# A nanobody against a viral VRR-NUC domain: side chains at a two-helix interface

## An arginine among greasy helices

The most distinctive residue of this site is an arginine, a positive charge on a helical surface otherwise rich in greasy side chains. It belongs to a VRR-NUC domain containing protein from an uncultured Caudovirales phage, and the binder is a nanobody of 120 residues. All structures and outcomes below were computed by a structure prediction model, and none has been tested in the laboratory.

Target sequence: MEMTESEFKDIIIAVAKRYGWLIHHDLPAQNSRGRWGTHIQGDVGFPDLVLLHPVSGKLYIVELKSDKGKLTPGQKRWMMAFENAGIYNTVLKPNDMEYALYLLTNHQI

Starting nanobody: QVQLQESGGGLVQPGGSLRLSCAASGSIFRILESGWYRQTPGNQRELVATITMFGTKNYADSLKGRFTISRENAENTVYLQMNSLKPEDTAIYYCKYMVILGPYSVGDYWGQGTQVTVSS

Predicted complex (target, then binder):
Amino acid sequence: MEMTESEFKDIIIAVAKRYGWLIHHDLPAQNSRGRWGTHIQGDVGFPDLVLLHPVSGKLYIVELKSDKGKLTPGQKRWMMAFENAGIYNTVLKPNDMEYALYLLTNHQI
Amino acid sequence: QVQLQESGGGLVQPGGSLRLSCAASGSIFRILESGWYRQTPGNQRELVATITMFGTKNYADSLKGRFTISRENAENTVYLQMNSLKPEDTAIYYCKYMVILGPYSVGDYWGQGTQVTVSS
Repeated sequence: MEMTESEFKDIIIAVAKRYGWLIHHDLPAQNSRGRWGTHIQGDVGFPDLVLLHPVSGKLYIVELKSDKGKLTPGQKRWMMAFENAGIYNTVLKPNDMEYALYLLTNHQI
Repeated sequence: QVQLQESGGGLVQPGGSLRLSCAASGSIFRILESGWYRQTPGNQRELVATITMFGTKNYADSLKGRFTISRENAENTVYLQMNSLKPEDTAIYYCKYMVILGPYSVGDYWGQGTQVTVSS
């Protein structure tokens, strides 16, 4: 039924790994424990995921949200800046799951 | 970590019907896809039917109209209804589940296979 942002992210990451994508992601709660998500000295709101397929060269810059989630001002600024640079970026929500999996799998599911 | 239990195979006359089932149990976060494949001696395993987490069904062209895939989500069970069976449908039928076990972990699981034999 309802899916949390974290559950949605776990699905996206699992599928991306299976289909050969390089994955970079920052977990929203990461900086509390010395996990490998470094505390960034820079502008807040960088998109959740960078997905780069090393064979096809496809690059997706993706912000993940729950269906009710909203972009923060920082996230909006980063995404607008990527768009101005001509770099595809998007917000994906659980309601976009079928489209998201299509992007990652080329219809193989 | 995931176990599959197939049932429903056996011997049937041409024109008959069988219903295969395959229940998955164990630590499963989400099922991405489940389905059925079949194999005859000396040949590669071939697709019969799949169903995605969205309910989208896919069938091998040669089986169009005779076989129906369905699933019961509460039981993590996929079914194959096989009607109008022909001798060329004789094969070992395998269920397959593609499942998410957790972040970074997608697994493919195959059943042990169930024999379907169509003969007069």

Residues are numbered sequentially along each chain. The arginine is target R18. In the starting model, binder D108, in CDR3, formed a salt bridge with it, while binder M98 and V106 packed against it. Binder K96 also lay near R18, a pairing of like charges. Elsewhere, CDR3 residue I100 sat on target I11 and A14, CDR1 residue F29 on E7 and I11, and CDR2 residue F54 on M97, E98 and L101. The target surface is thus built from two helical stretches, one containing E7 to Y19 and the other M97 to T105.

## CDR1 and the CDR3 loop

Trial 1 combined two CDR1 edits, I31V/S34M. Predicted binding was improved, and the pair was carried forward as the current lead. Neither position held a steady target contact before or after, so any effect was indirect. The modelled pose shifted: binder F29 exchanged E7 for M97, L32 added L101 to its contacts, and R30 left I11 to form a salt bridge with target E98. CDR2 residue T52 lost its contact with I109. The new contacts with the second helix may account for the gain, but the two edits cannot be separated.

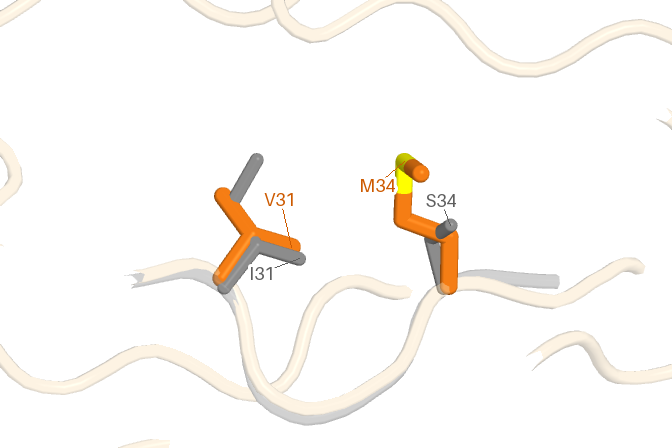
Close-up of I31V/S34M, with the old binder laid onto the new pose, old side chains in gray and new ones in orange; no target residue is close enough to be drawn. In every panel, a dashed line is a polar contact in that particular model; a bond that most other predictions lack is treated as absent in the text.

Trial 2 changed two CDR3 residues, I100K/P103A. The variant was expected to be a far weaker binder than the current lead, which stayed in place. In the lead, I100 packed on target I11, V15 and L101, and P103 on E7 and I11. The model gave no reliable placement for the variant, so its own contacts cannot be read. A likely contributor is the charged lysine replacing a greasy side chain among greasy neighbors, though P103A changed at the same time.

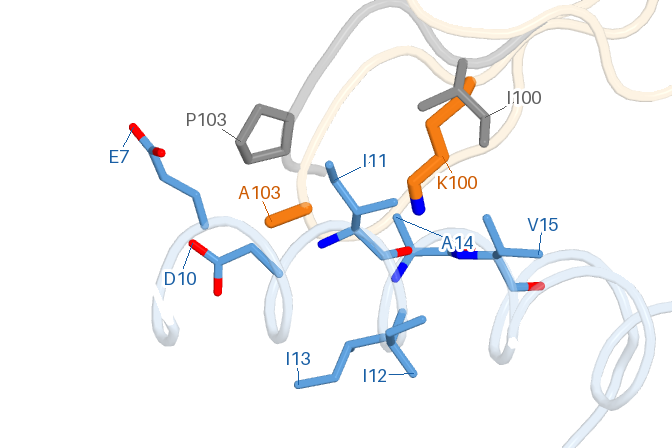
Close-up of I100K/P103A, with the variant laid onto the earlier design's pose, near target residues E7, D10, I11, I12, I13, A14 and V15.

Trial 3 also paired two CDR3 edits, M98E/P103D. It scored far below the current lead and was not kept. M98 had packed on target R18 and Y19, and P103 on E7 and I11. Again the predicted complex was too uncertain to show what replaced those contacts. A negative charge at 103 would probably sit poorly near target E7, which is also negative, but the pair does not reveal which edit did more harm.

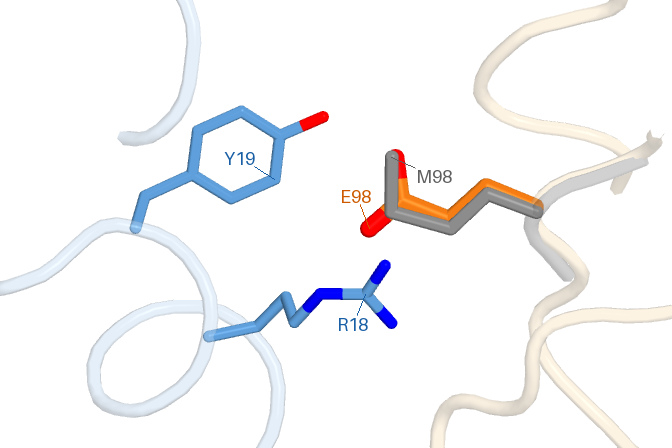
Close-up of M98E, with the variant laid onto the earlier design's pose, near target residues R18 and Y19.

## CDR2 and the ends of CDR3

Trial 4 introduced T52N/T56I in CDR2. Predicted affinity was higher, and both edits joined the current lead. Neither side chain made a steady target contact before or after the change. The only recorded difference at the interface was a loss, as nearby F54 gave up its packing on target E98. The contacts therefore do not explain the improvement, and credit cannot be divided between the asparagine and the isoleucine.

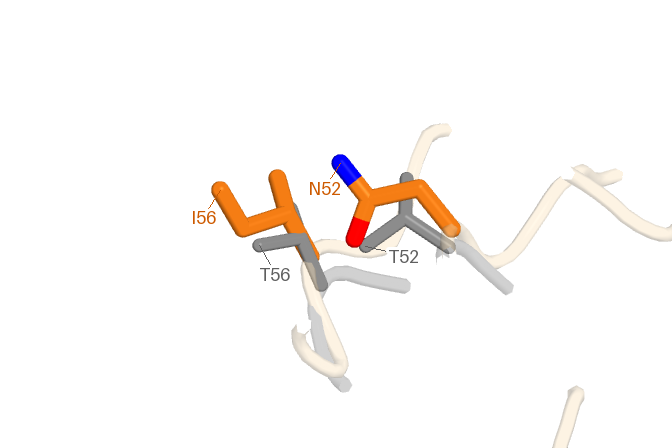
Close-up of T52N/T56I; no target residue is close enough to be drawn.

Trial 5 tested P103A alone in CDR3. Predicted binding was reduced, so proline stayed. P103 had packed on target E7 and I11, whereas the smaller alanine made no steady contact. Neighboring Y104 moved onto M3, E7 and I11 but lost both its hydrogen bond to D10 and its packing there, and K96 was no longer close to R18. The lost bulk at 103 probably mattered more than the tyrosine's new contacts. As this edit alone fell less steeply than I100K/P103A, the lysine at 100 probably added to that earlier drop.

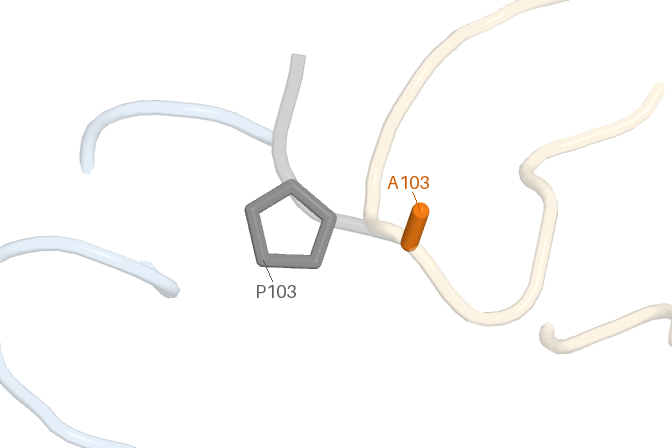
Close-up of P103A, with the old binder laid onto the new pose; no target residue is close enough to be drawn.

Trial 6 replaced a CDR1 leucine with a much larger aromatic, L32W. The result was a far lower predicted affinity, and the current lead did not change. L32 had packed on target V15 and L101, one residue from each helical stretch. With tryptophan, the model could not settle on a trustworthy pose. The likeliest reading is one of size: the space that holds leucine may not admit so large a side chain.

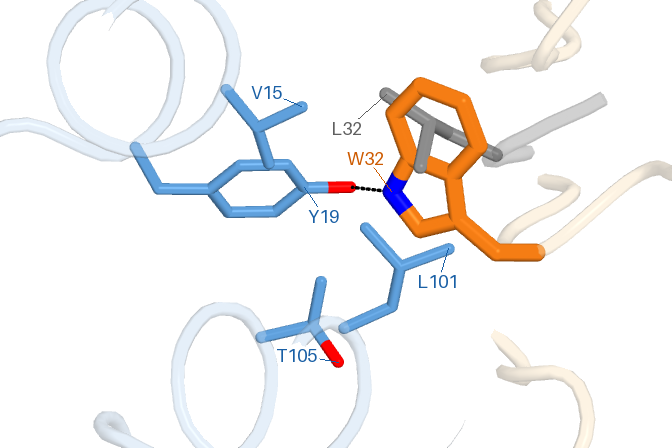
Close-up of L32W near target residues V15, Y19, L101 and T105.

Trial 7 placed a tyrosine near the end of CDR3, G107Y. Predicted binding was essentially unchanged, and the lead was retained. G107 had made only marginal contact with target R18, and Y107 made no steady contact at all. Y104 lost its hydrogen bond and packing at D10, apparently at little predicted cost. The added aromatic ring seems to have found nothing useful to hold.

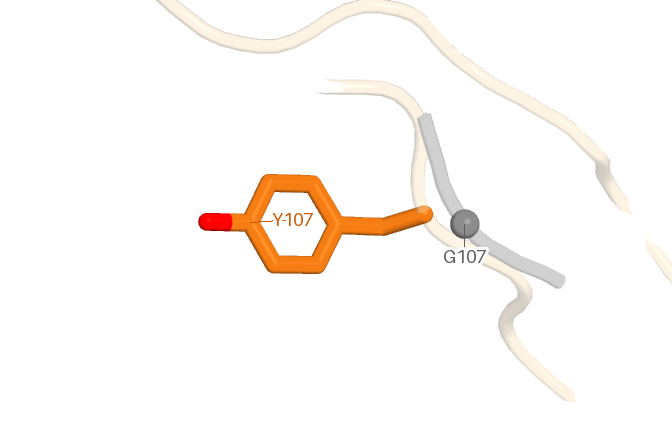
Close-up of G107Y; no target residue is close enough to be drawn.

## CDR1 and CDR3 around the arginine

Trial 8 joined a CDR1 edit to a CDR3 edit, F29L/S105W. The variant was expected to be a weaker binder than the current lead and was set aside. F29 had packed on target M3, I11 and M97, but L29 kept only a marginal contact with I11. S105 had lightly touched A14, and W105 had no steady contact. R30 gained packing on L101. Leucine is smaller than phenylalanine and lacks its ring, which may explain the thinner contact, although the share owed to S105W is unknown.

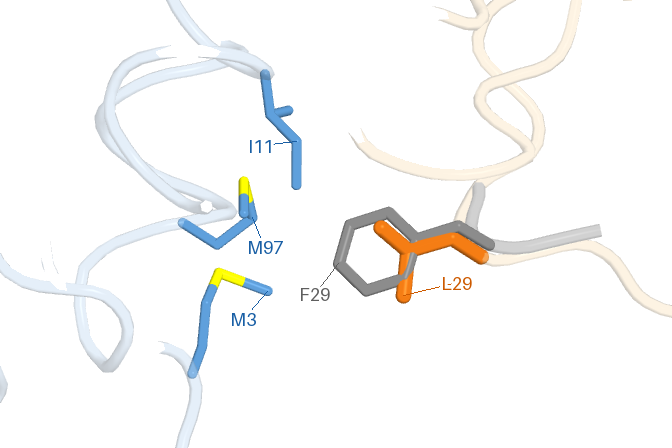
Close-up of F29L near target residues M3, I11 and M97.

Trial 9 made a single CDR3 edit, M98I. It scored above the current lead and was carried forward. M98 had packed on target R18 and Y19; I98 kept R18 and gave up Y19. Around it, F54 regained E98 and Y104 gained M3 and E7, while I100 lost I11, P103 lost E7 and Y104 lost its hydrogen bond to D10. This mixed exchange does not clearly explain the gain. Isoleucine is still greasy but less flexible than methionine, which may help.

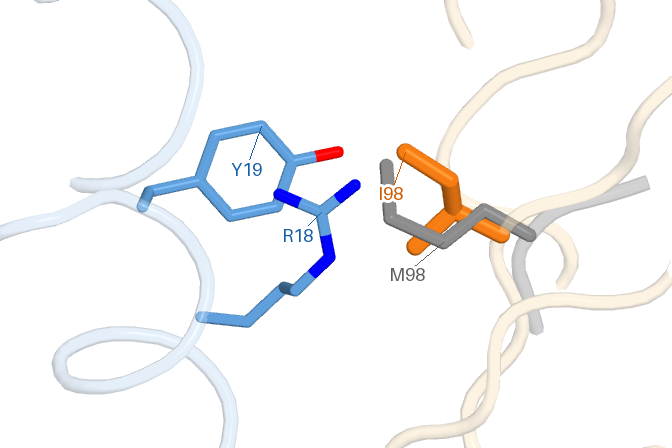
Close-up of M98I near target residues R18 and Y19.

Trial 10 put polar groups into both loops, L32Y/I98D. Predicted binding was far weaker, and the lead stood. L32 had packed on target V15 and L101, and I98 on R18. No dependable pose emerged for the variant. Tyrosine at 32 is bulkier and more polar than leucine, a plausible problem between two greasy residues, but the aspartate changed too and the effects cannot be split.

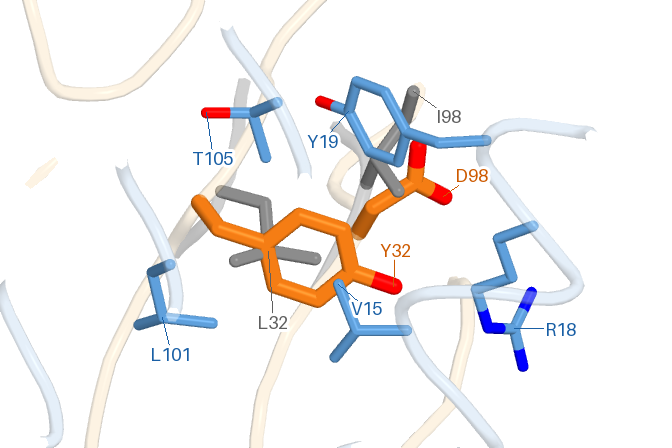
Close-up of L32Y/I98D near target residues V15, R18, Y19, L101 and T105.

Trial 11 set a negative charge directly against the arginine with I98E. Predicted affinity was nevertheless lower, and isoleucine remained. E98 packed on target R18 and Y19, formed a salt bridge with R18 and hydrogen-bonded to Y19. I100 and P103 also gained I11, and Y104 regained its hydrogen bond to D10. Against this, N52 lost a hydrogen bond to N106, F54 lost E98, and K96 moved away from R18. The cost of burying a charge may have outweighed the new polar contacts, especially as D108 already paired with R18 in the lead.

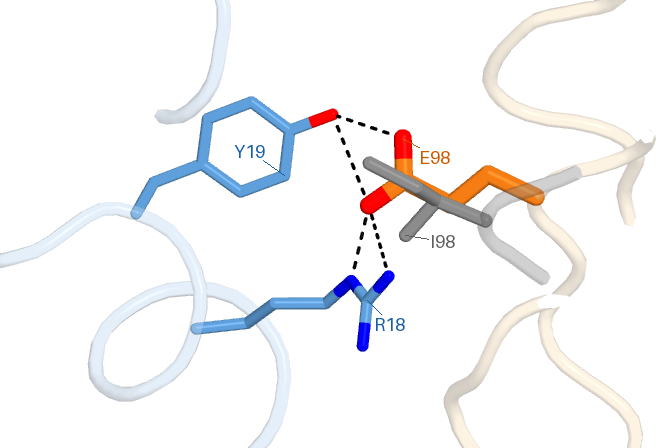
Close-up of I98E near target residues R18 and Y19.

## The CDR2 tip and its partners

Trial 12 added a hydroxyl to the CDR2 aromatic with F54Y. It scored below the current lead, which kept phenylalanine. F54 had packed on target E98, L101 and Y102. Y54 still packed on L101 and Y102, and its side chain hydrogen-bonded to the backbone of E98 and Y102. Those bonds did not rescue the prediction, perhaps because a more polar side chain is less at ease in this contact.

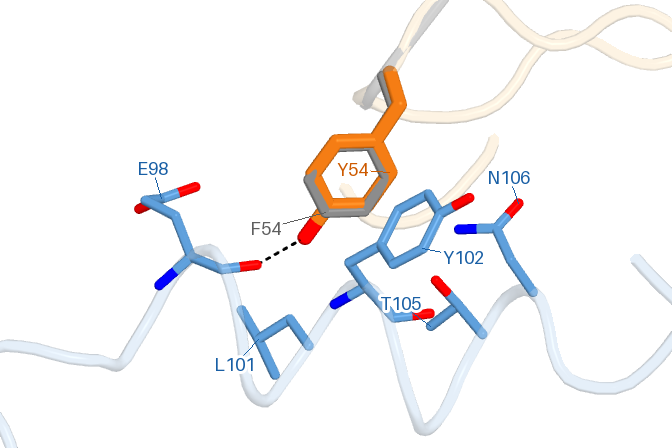
Close-up of F54Y near target residues E98, L101, Y102, T105 and N106.

Trial 13 combined CDR1 and CDR3 edits, L32R/S105H. The predicted loss of binding was large, and neither edit was kept. L32 had packed on target V15 and L101, while S105 only grazed A14. The model offered no firm pose to inspect. A charged arginine replacing leucine beside V15 and L101 is the more likely source of trouble, though S105H was not tested alone.

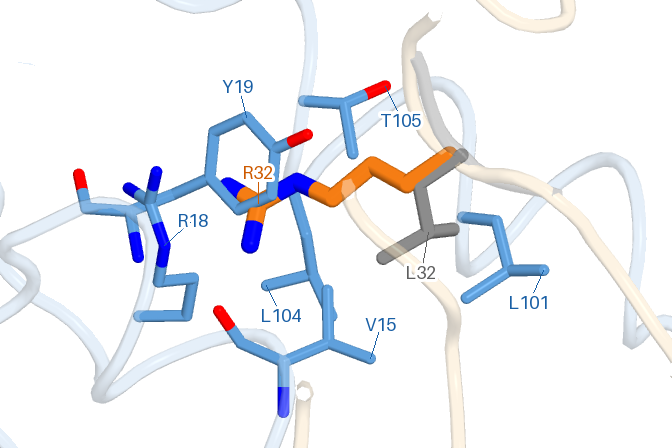
Close-up of L32R, with the variant laid onto the earlier design's pose, near target residues V15, R18, Y19, L101, L104 and T105.

Trial 14 altered CDR2 and CDR3 together, F54I/D108Y. The variant was expected to be a much weaker binder, so the lead again held. F54 had packed on target E98, L101 and Y102, and D108 had formed the salt bridge with R18. Tyrosine lacks the negative charge needed for that bridge, and isoleucine lacks an aromatic ring. Either loss could have contributed to the drop and the uncertain pose.

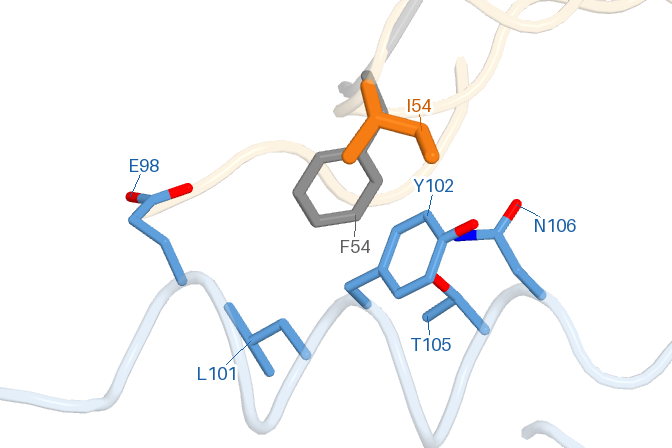
Close-up of F54I, with the variant laid onto the earlier design's pose, near target residues E98, L101, Y102, T105 and N106.

Trial 15 paired a CDR2 edit with a return to methionine in CDR3, M53L/I98M. Predicted affinity fell far below that of the current lead. M53 had packed on target L101, but L53 only skimmed E98 and L101. M98 recovered Y19 while keeping R18, I100 regained I11, and P103 regained E7. Y104 recovered its hydrogen bond to D10 but lost M3; N52 lost its hydrogen bond to N106, and F54 lost E98. Since M98I alone had brought a smaller change, M53L probably added to the loss.

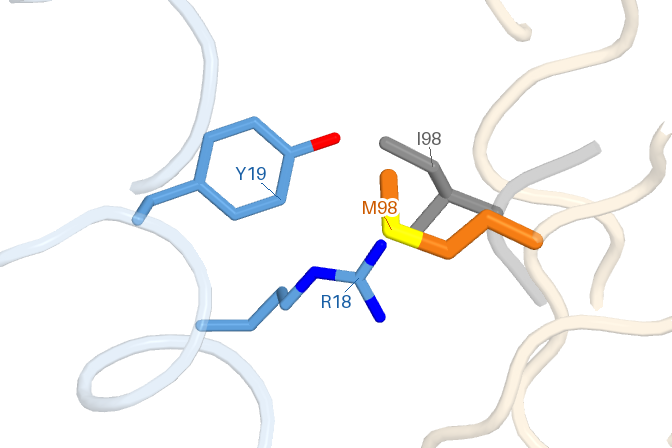
Close-up of I98M near target residues R18 and Y19.

Trial 16 placed larger aromatics in CDR2 and CDR3, F54Y/I100W. Predicted binding was greatly reduced, and the lead was unchanged. F54 had packed on target E98, L101 and Y102, and I100 on V15 and L101. The variant had no confidently modelled interface. F54Y alone had cost less, so the bulky tryptophan at 100 probably deepened the drop.

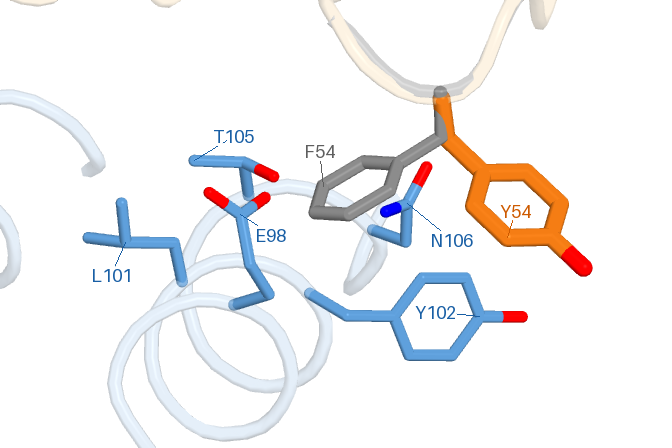
Close-up of F54Y, with the variant laid onto the earlier design's pose, near target residues E98, L101, Y102, T105 and N106.

## The resulting interface

The best design overall was the lead from trial 9, carrying I31V, S34M, T52N, T56I and M98I. It was predicted to bind far more strongly than the starting nanobody, through a confidently modelled interface.

Final nanobody: QVQLQESGGGLVQPGGSLRLSCAASGSIFRVLEMGWYRQTPGNQRELVATINMFGIKNYADSLKGRFTISRENAENTVYLQMNSLKPEDTAIYYCKYIVILGPYSVGDYWGQGTQVTVSS

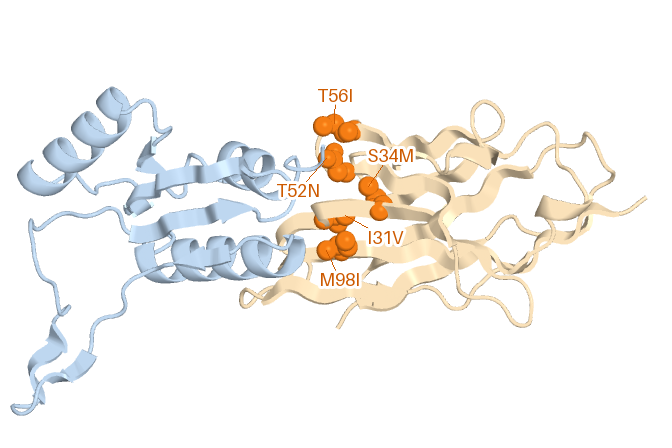
The whole final complex, with the target in pale blue, the binder in pale orange and the side chains that differ from the start as orange spheres.

## What this target wants from a binder

The predictions favor a greasy binder surface across both helical stretches, with charge reserved for a few places. Position 32 should stay leucine, against V15 and L101: tryptophan failed there alone, and tyrosine and arginine failed in pairs. Position 100 appears to want isoleucine, since lysine and tryptophan both accompanied large predicted losses, though never alone.

Phenylalanine suits position 54, where tyrosine alone was worse despite its hydrogen bonds. Phenylalanine at 29 and methionine at 53 also look worth keeping, with less certainty because their replacements came in pairs. Proline at 103 is favored over alanine.

Near R18, the favored arrangement is D108 for the salt bridge and a greasy residue at 98. Isoleucine was predicted to be better than methionine there, and glutamate worse even though it reached the arginine. A complementary charge is therefore not enough on its own. The edits at 31, 34, 52 and 56 helped only as pairs, for reasons the contacts leave largely open.